# Shaping a minibinder against an HNH endonuclease motif protein

The target is an HNH endonuclease signature motif containing protein from Glutamicibacter protophormiae, or possibly one domain of it. Its site centres on a helix that mixes hydrophobic residues with arginines, flanked by loops and strand residues.

Target sequence: MLLDFGRTRRFVPEVLQRAVLARDRYCLVPGCTAAVEQLEFHHTDPFALGGETKLDKIAPGCKNHHIEFDHEVVKIVWVKGLPWVLLPRDRDPAQRLRRNYSPPGVPTSIPIPE

The binder has 73 residues and meets this site with an N-terminal loop and two helices.

Starting binder: GPYIPRFSKKEKLELLSILMKLINSAETKEDLDKLVRSIERILEVIADQNKLEGNPEIDKAIKEVKKALKEKQ

Computed backbone of the complex, before any changes:
Amino acid sequence: MLLDFGRTRRFVPEVLQRAVLARDRYCLVPGCTAAVEQLEFHHTDPFALGGETKLDKIAPGCKNHHIEFDHEVVKIVWVKGLPWVLLPRDRDPAQRLRRNYSPPGVPTSIPIPE
Amino acid sequence: GPYIPRFSKKEKLELLSILMKLINSAETKEDLDKLVRSIERILEVIADQNKLEGNPEIDKAIKEVKKALKEKQ
Repeated sequence: MLLDFGRTRRFVPEVLQRAVLARDRYCLVPGCTAAVEQLEFHHTDPFALGGETKLDKIAPGCKNHHIEFDHEVVKIVWVKGLPWVLLPRDRDPAQRLRRNYSPPGVPTSIPIPE
Repeated sequence: GPYIPRFSKKEKLELLSILMKLINSAETKEDLDKLVRSIERILEVIADQNKLEGNPEIDKAIKEVKKALKEKQ
């Protein structure tokens, strides 16, 4: 495993990339319309090892938002196996966890867990 | 528009094996609850795609994952 200082640029097998697309569809940031070819797959646990357990650690983001994830300007929060984003207060005064797309029965906005 | 990948038979079986490993690795119901939405979504997509193909090996694997998930919840 390459030494890194963030959640980026480790190898993600193609089948997991495709599973993540089936789960999340888009870059996580609400309103982002980046095409699938523009998406990068972000490991949210930089010290995780092993390939078979990574589905719950991989999140999609476009190149621009991937940079914001790396610098924690936009934070990724995992709730019940789905990744959510917390935008900075100046972009989302409500400070709710948000998704660009949610599976059936899952909202696109929830309060931050206490 | 939104893109949902079309999975091959090999990919479906590989993903179902991955889901089974996730379920089996969960030590408590709370640990499983942390994974449930990812598991359910991927399982739903695979099952929908297999409805048209009707592959019995994939049907069997889907049933095994559903059973494991139910027993551990």

All structures and binding effects described here are computed, not measured. Each mutant is compared with the parent sequence, meaning the best design up to that point.

## Helix 1 and the loop before it

With K21Y, predicted binding comes out weaker than for the parent sequence. Binder K21, in helix 1, only grazes target E52. Tyrosine may remove a loose attraction between opposite charges, but the mutant has no reliable bound structure to confirm this. Lysine stays.

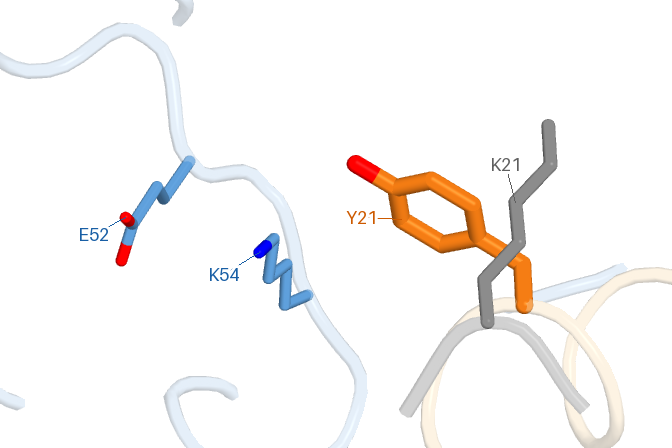
K21Y near target E52 and K54, with the old side chain gray, the new one orange and target residues blue. Dashes in these pictures mark polar contacts in a single prediction; the text counts only contacts that most of the models share.

The R6E+F7M+L22F mutant, set against the parent sequence, is predicted to be a far weaker binder. In the parent's loop, R6 makes a backbone hydrogen bond with target R18, and F7 rests on target R18 and A22. Binder L22, in helix 1, brushes target L55 and D56. The mutant cannot be placed with confidence, so the cause is unresolved, and all three replacements are dropped.

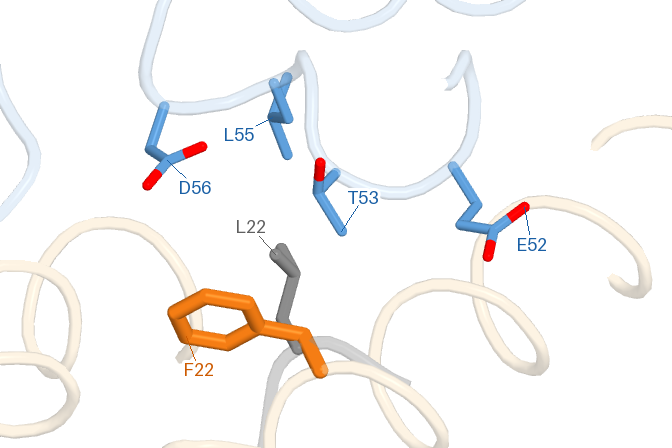
L22F, laid onto the parent's pose, near target E52, T53, L55 and D56.

If L22Y is made, the binder is expected to bind better. Where leucine hardly reaches the target, tyrosine packs against target K54 and L55 and hydrogen bonds to the L55 backbone. Its length and polar tip plausibly bridge the gap. Elsewhere, binder I4, I18 and S38 gain contact with target A22, L16 and L55, respectively. L22Y is carried forward.

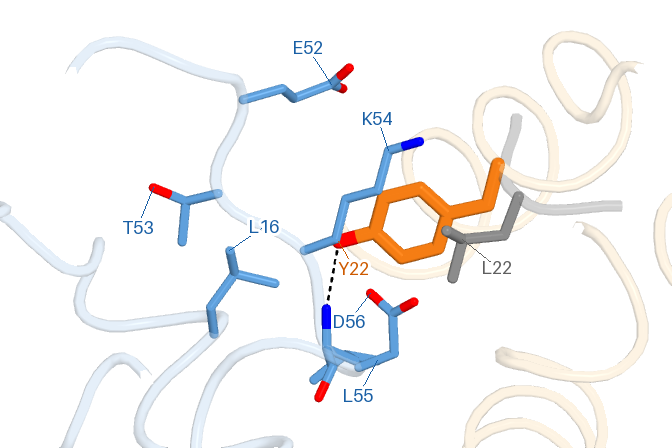
L22Y with target L16 and the stretch from E52 to D56.

With F7Y+E14K, computed binding comes out far weaker than for the parent sequence. Binder F7 lies against target R18 and A22, and E14, in helix 1, against target V15. A hydroxyl may be hard to bury, and lysine may be repelled by target R18, but no dependable complex emerges to test either idea. Neither replacement is kept.

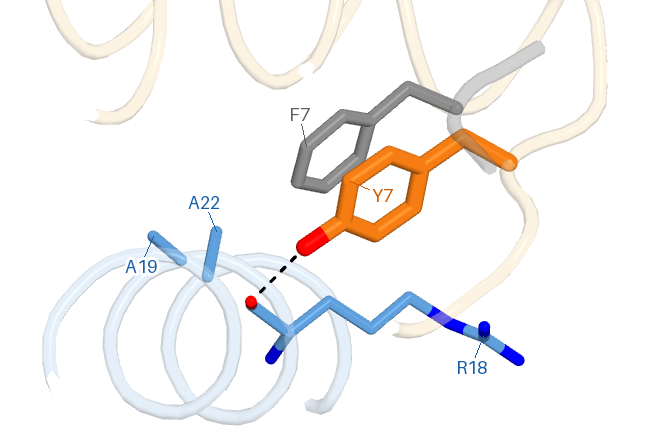
F7Y beside target R18, A19 and A22.

The F7E+E14V+V36Y mutant is predicted to be a far weaker binder than the parent sequence. It trades the ring lying on target R18 and A22 for a charge, shortens the side chain touching target V15, and enlarges a helix 2 residue near target K80. Lost aromatic packing is a reasonable suspect, although the binding mode is uncertain. The set is discarded.

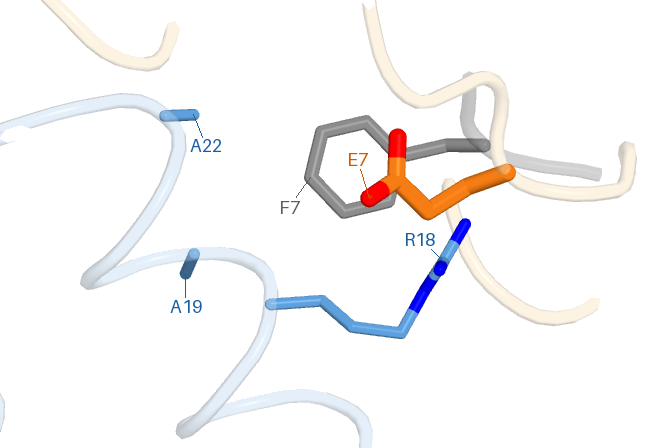
F7E, superimposed on the parent's pose, beside target R18, A19 and A22.

## Helix 2 and its surroundings

If E11Y+Y22W+R41L is made, the binder is expected to bind far worse. Binder E11 forms a salt bridge with target R18, and Y22 bonds to the target L55 backbone. Binder R41 hydrogen bonds to target Y101 and the A22 backbone while lying against target R23 and P103. Tyrosine lacks glutamate's charge and leucine lacks arginine's hydrogen bond donors, but without a trustworthy model the blame cannot be divided. The parent sequence stands.

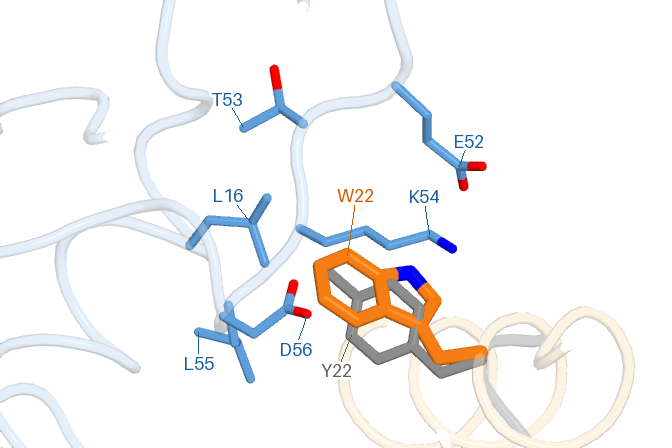
Y22W, laid onto the parent's pose, near target L16 and E52 through D56.

With R37G, predicted binding comes out far stronger than for the parent sequence. Binder R37 leans on target K80 and L82. Glycine gives up that packing but keeps the backbone-to-backbone hydrogen bond with K80. Meanwhile, target R18 loses contact with binder P5 and R6 and engages helix 1 more, including a salt bridge with E14. Removing a bulky positive side chain beside a target lysine may let the binder settle more comfortably. R37G is adopted.

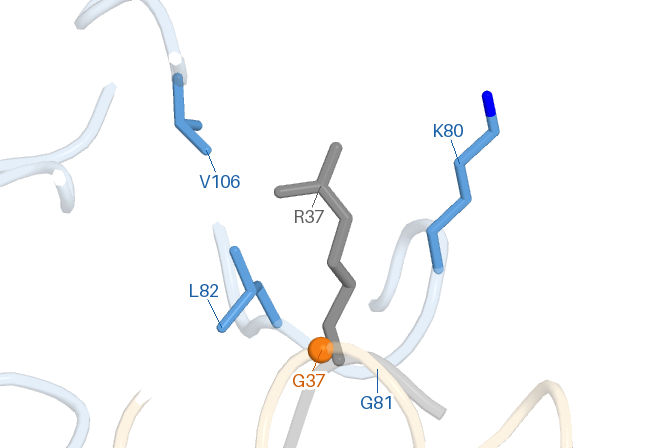
R37G facing target K80, G81, L82 and V106.

The K34Q mutant, set against the parent sequence, is modelled as a roughly equivalent binder. Binder K34 only skims target D56 and G81, whereas Q34 makes a backbone hydrogen bond with G81, a bond that needs no particular side chain. Gains in the binder's loop accompany losses in its helices, and K34 stays.

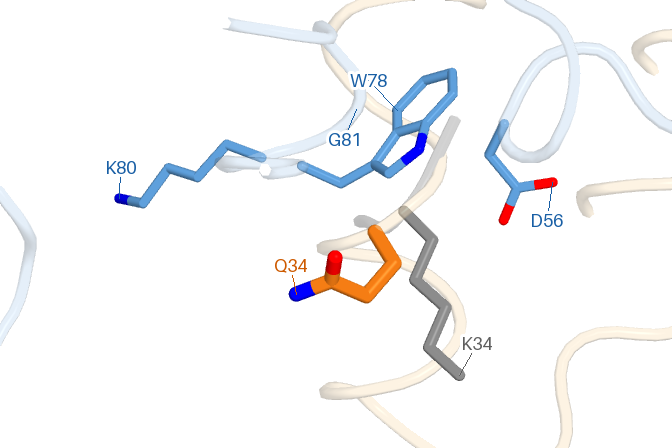
K34Q near target D56, W78, K80 and G81.

If L35N is made, the binder is expected to bind worse. Both side chains sit against target D56, and target R18 shifts from helix 1 back toward the binder's loop. These contacts do not clearly explain the loss, though asparagine's low helix propensity may contribute. L35N is set aside.

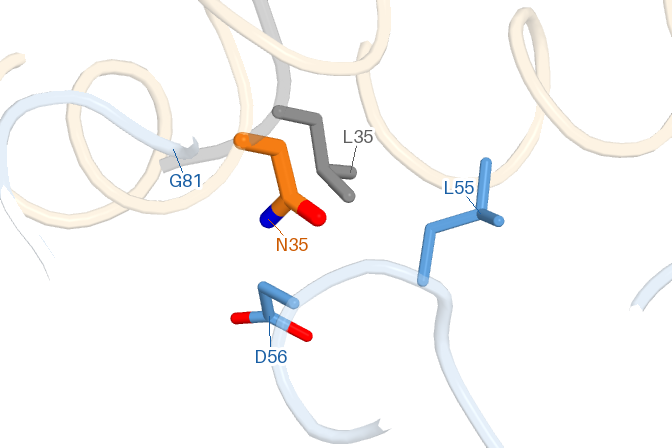
L35N beside target L55, D56 and G81.

With P2G+S38T, computed binding comes out stronger than for the parent sequence. Glycine gives up the packing and backbone hydrogen bond that binder P2 makes with target Y26. In helix 2, T38 preserves serine's hydrogen bonds to target R23 and G81 and its contact with target L55, while adding packing against R23. The extra methyl group is an appealing explanation, but neither replacement is tested alone. Both are carried forward.

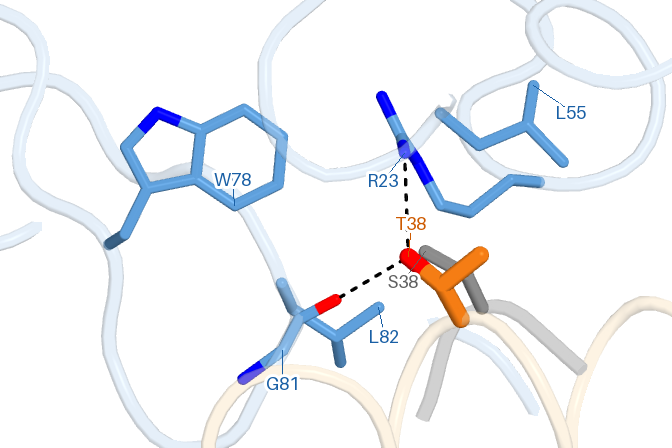
S38T among target R23, L55, W78, G81 and L82.

## Around the target helix and its D56 loop

The F7W mutant is predicted to be a far weaker binder than the parent sequence. Tryptophan still touches target R18 and A22, but binder Y3 loses target V36, and binder P5 loses target L21 and A22. The larger ring seems to dislodge the surrounding loop, which shows why neighbours deserve checking even when a residue keeps its own contacts. F7 stays.

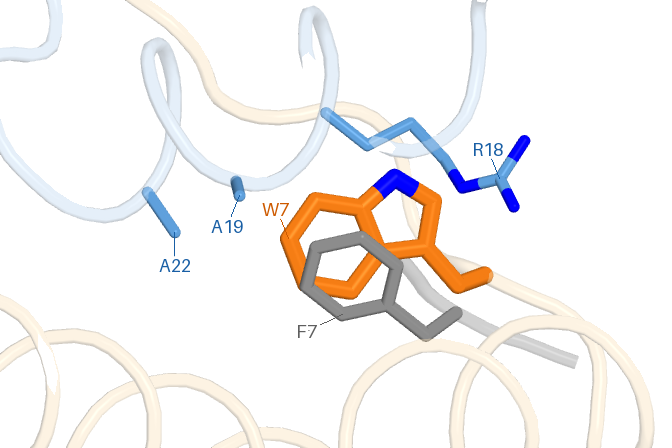
F7W against target R18, A19 and A22.

If Y22M+L35K+V36L is made, the binder is expected to bind better. Binder K35 turns simple contact with target D56 into a salt bridge. M22 lacks tyrosine's hydrogen bond but fits against target L55 and D56, while L36, like valine, remains at the fringe of target K80 and G81. Charge pairing is a plausible source of the gain, though it is not isolated. All three enter the parent sequence.

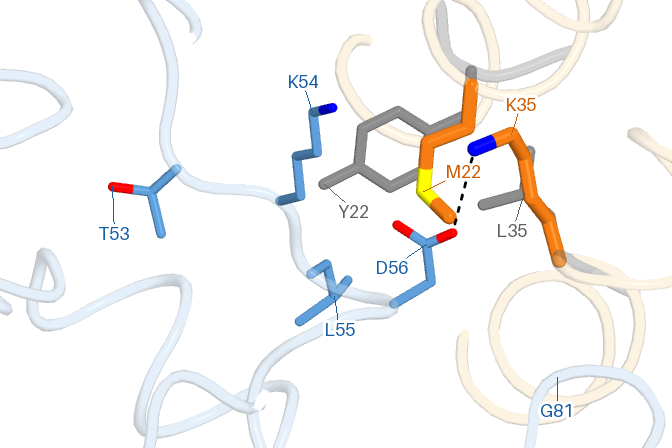
Y22M and L35K near target T53 through D56 and G81.

With E11P+L15I, predicted binding comes out weaker than for the parent sequence. Proline loses binder E11's salt bridge to target R18 and its packing with target V15. Isoleucine keeps leucine's contact with target V15 but misses target A19. Helix 1 appears to lose some of its grip, and the pair is dropped.

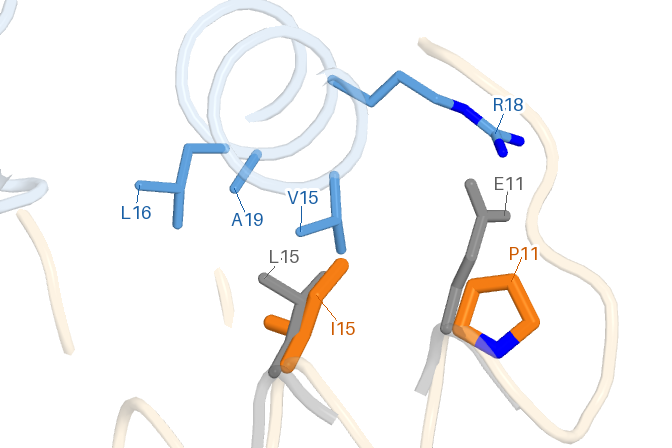
L15I and E11P facing target V15, L16, R18 and A19.

The E11A+E14D+D33P mutant, set against the parent sequence, is modelled as a weaker binder. The shorter helix 1 side chains largely withdraw from target V15, and the salt bridge to target R18 disappears again, which probably accounts for the loss. Binder position 33 stays marginal to target K80 and G81. None is kept.

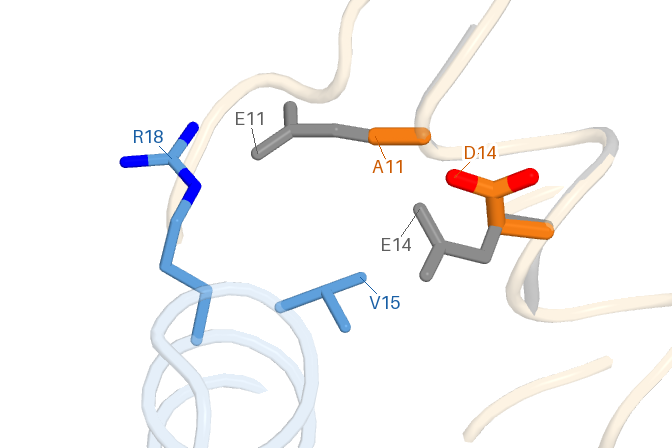
E11A and E14D beside target V15 and R18.

If F7R+L36F is made, the binder is expected to bind far worse. Binder F7 covers target R18, A19 and A22, whereas arginine finds no lasting partner, and binder Y3 and P5 lose contacts too. F36 is as peripheral as leucine. This points to position 7, where a positive charge probably suits target R18 poorly. Both are rejected.

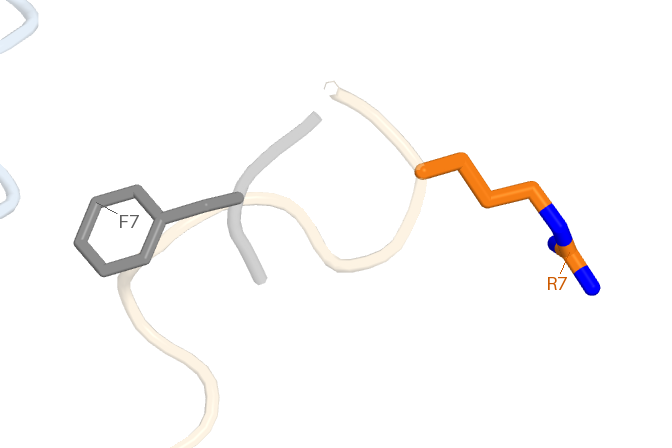
F7R, with the old binder laid onto the new pose and no target residue near enough to draw.

## Toward the target's Y101 and Y26 loops

With M22F+D33W+R41W, computed binding comes out far weaker than for the parent sequence. Binder F22 adds contact with target T53, and W33 remains at the edge. W41 spreads over target R23, Y101, P103 and P104 and bonds to the target backbone, but loses arginine's hydrogen bond to Y101. That loss or crowding may matter, though the contacts hardly explain so large a drop. The set is discarded.

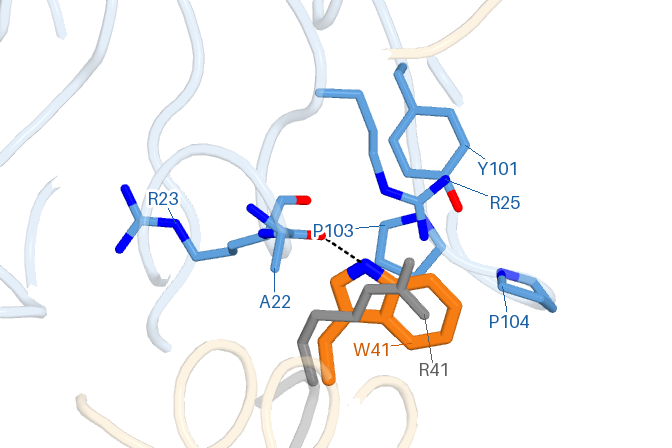
R41W among target A22, R23, R25, Y101, P103 and P104.

The G1I mutant is predicted to bind about as well as the parent sequence. Binder G1 hovers near target Y26 and T33 through A35, while isoleucine settles against Y26. Such a contact may be worth little at a flexible chain end, and G1 stays.

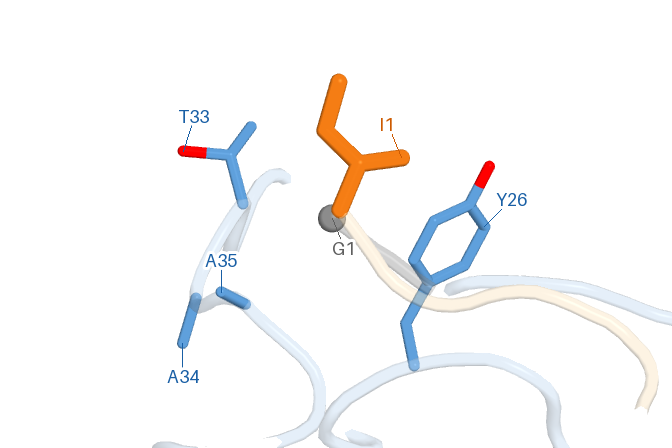
G1I near target Y26, T33, A34 and A35.

## The interface as a whole

The best design carries P2G+L22M+L35K+V36L+R37G+S38T and is predicted to bind far more strongly than the starting binder, with a confidently modelled interface.

Final binder: GGYIPRFSKKEKLELLSILMKMINSAETKEDLDKKLGTIERILEVIADQNKLEGNPEIDKAIKEVKKALKEKQ

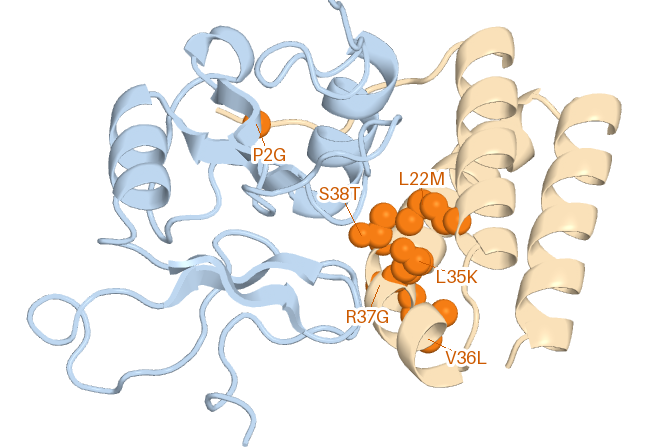
The final complex, with the target pale blue, the binder pale orange and side chains that differ from the start as orange spheres.

Along the target helix, the predictions favor phenylalanine at binder position 7, covering target R18, A19 and A22 with support from binder P5. They also favor glutamate at 11 to pair with target R18, and enough reach at 14 and 15 to touch target V15. At binder position 22, tyrosine serves against target L55, as does methionine alongside binder K35 and L36.

In helix 2, the preferred set is lysine at 35 opposite target D56, glycine at 37 against the target K80 backbone, threonine at 38 between target R23 and G81, and arginine at 41 bonding to target A22 and Y101.

The predictions argue against tyrosine at binder position 21, asparagine at 35 and tryptophan at 7. Every other mutant that replaces binder F7, E11, E14 or R41 also fares worse, although that evidence comes from combined replacements. Added bulk is no dependable route to predicted affinity here, and the largest gain comes from removing a side chain.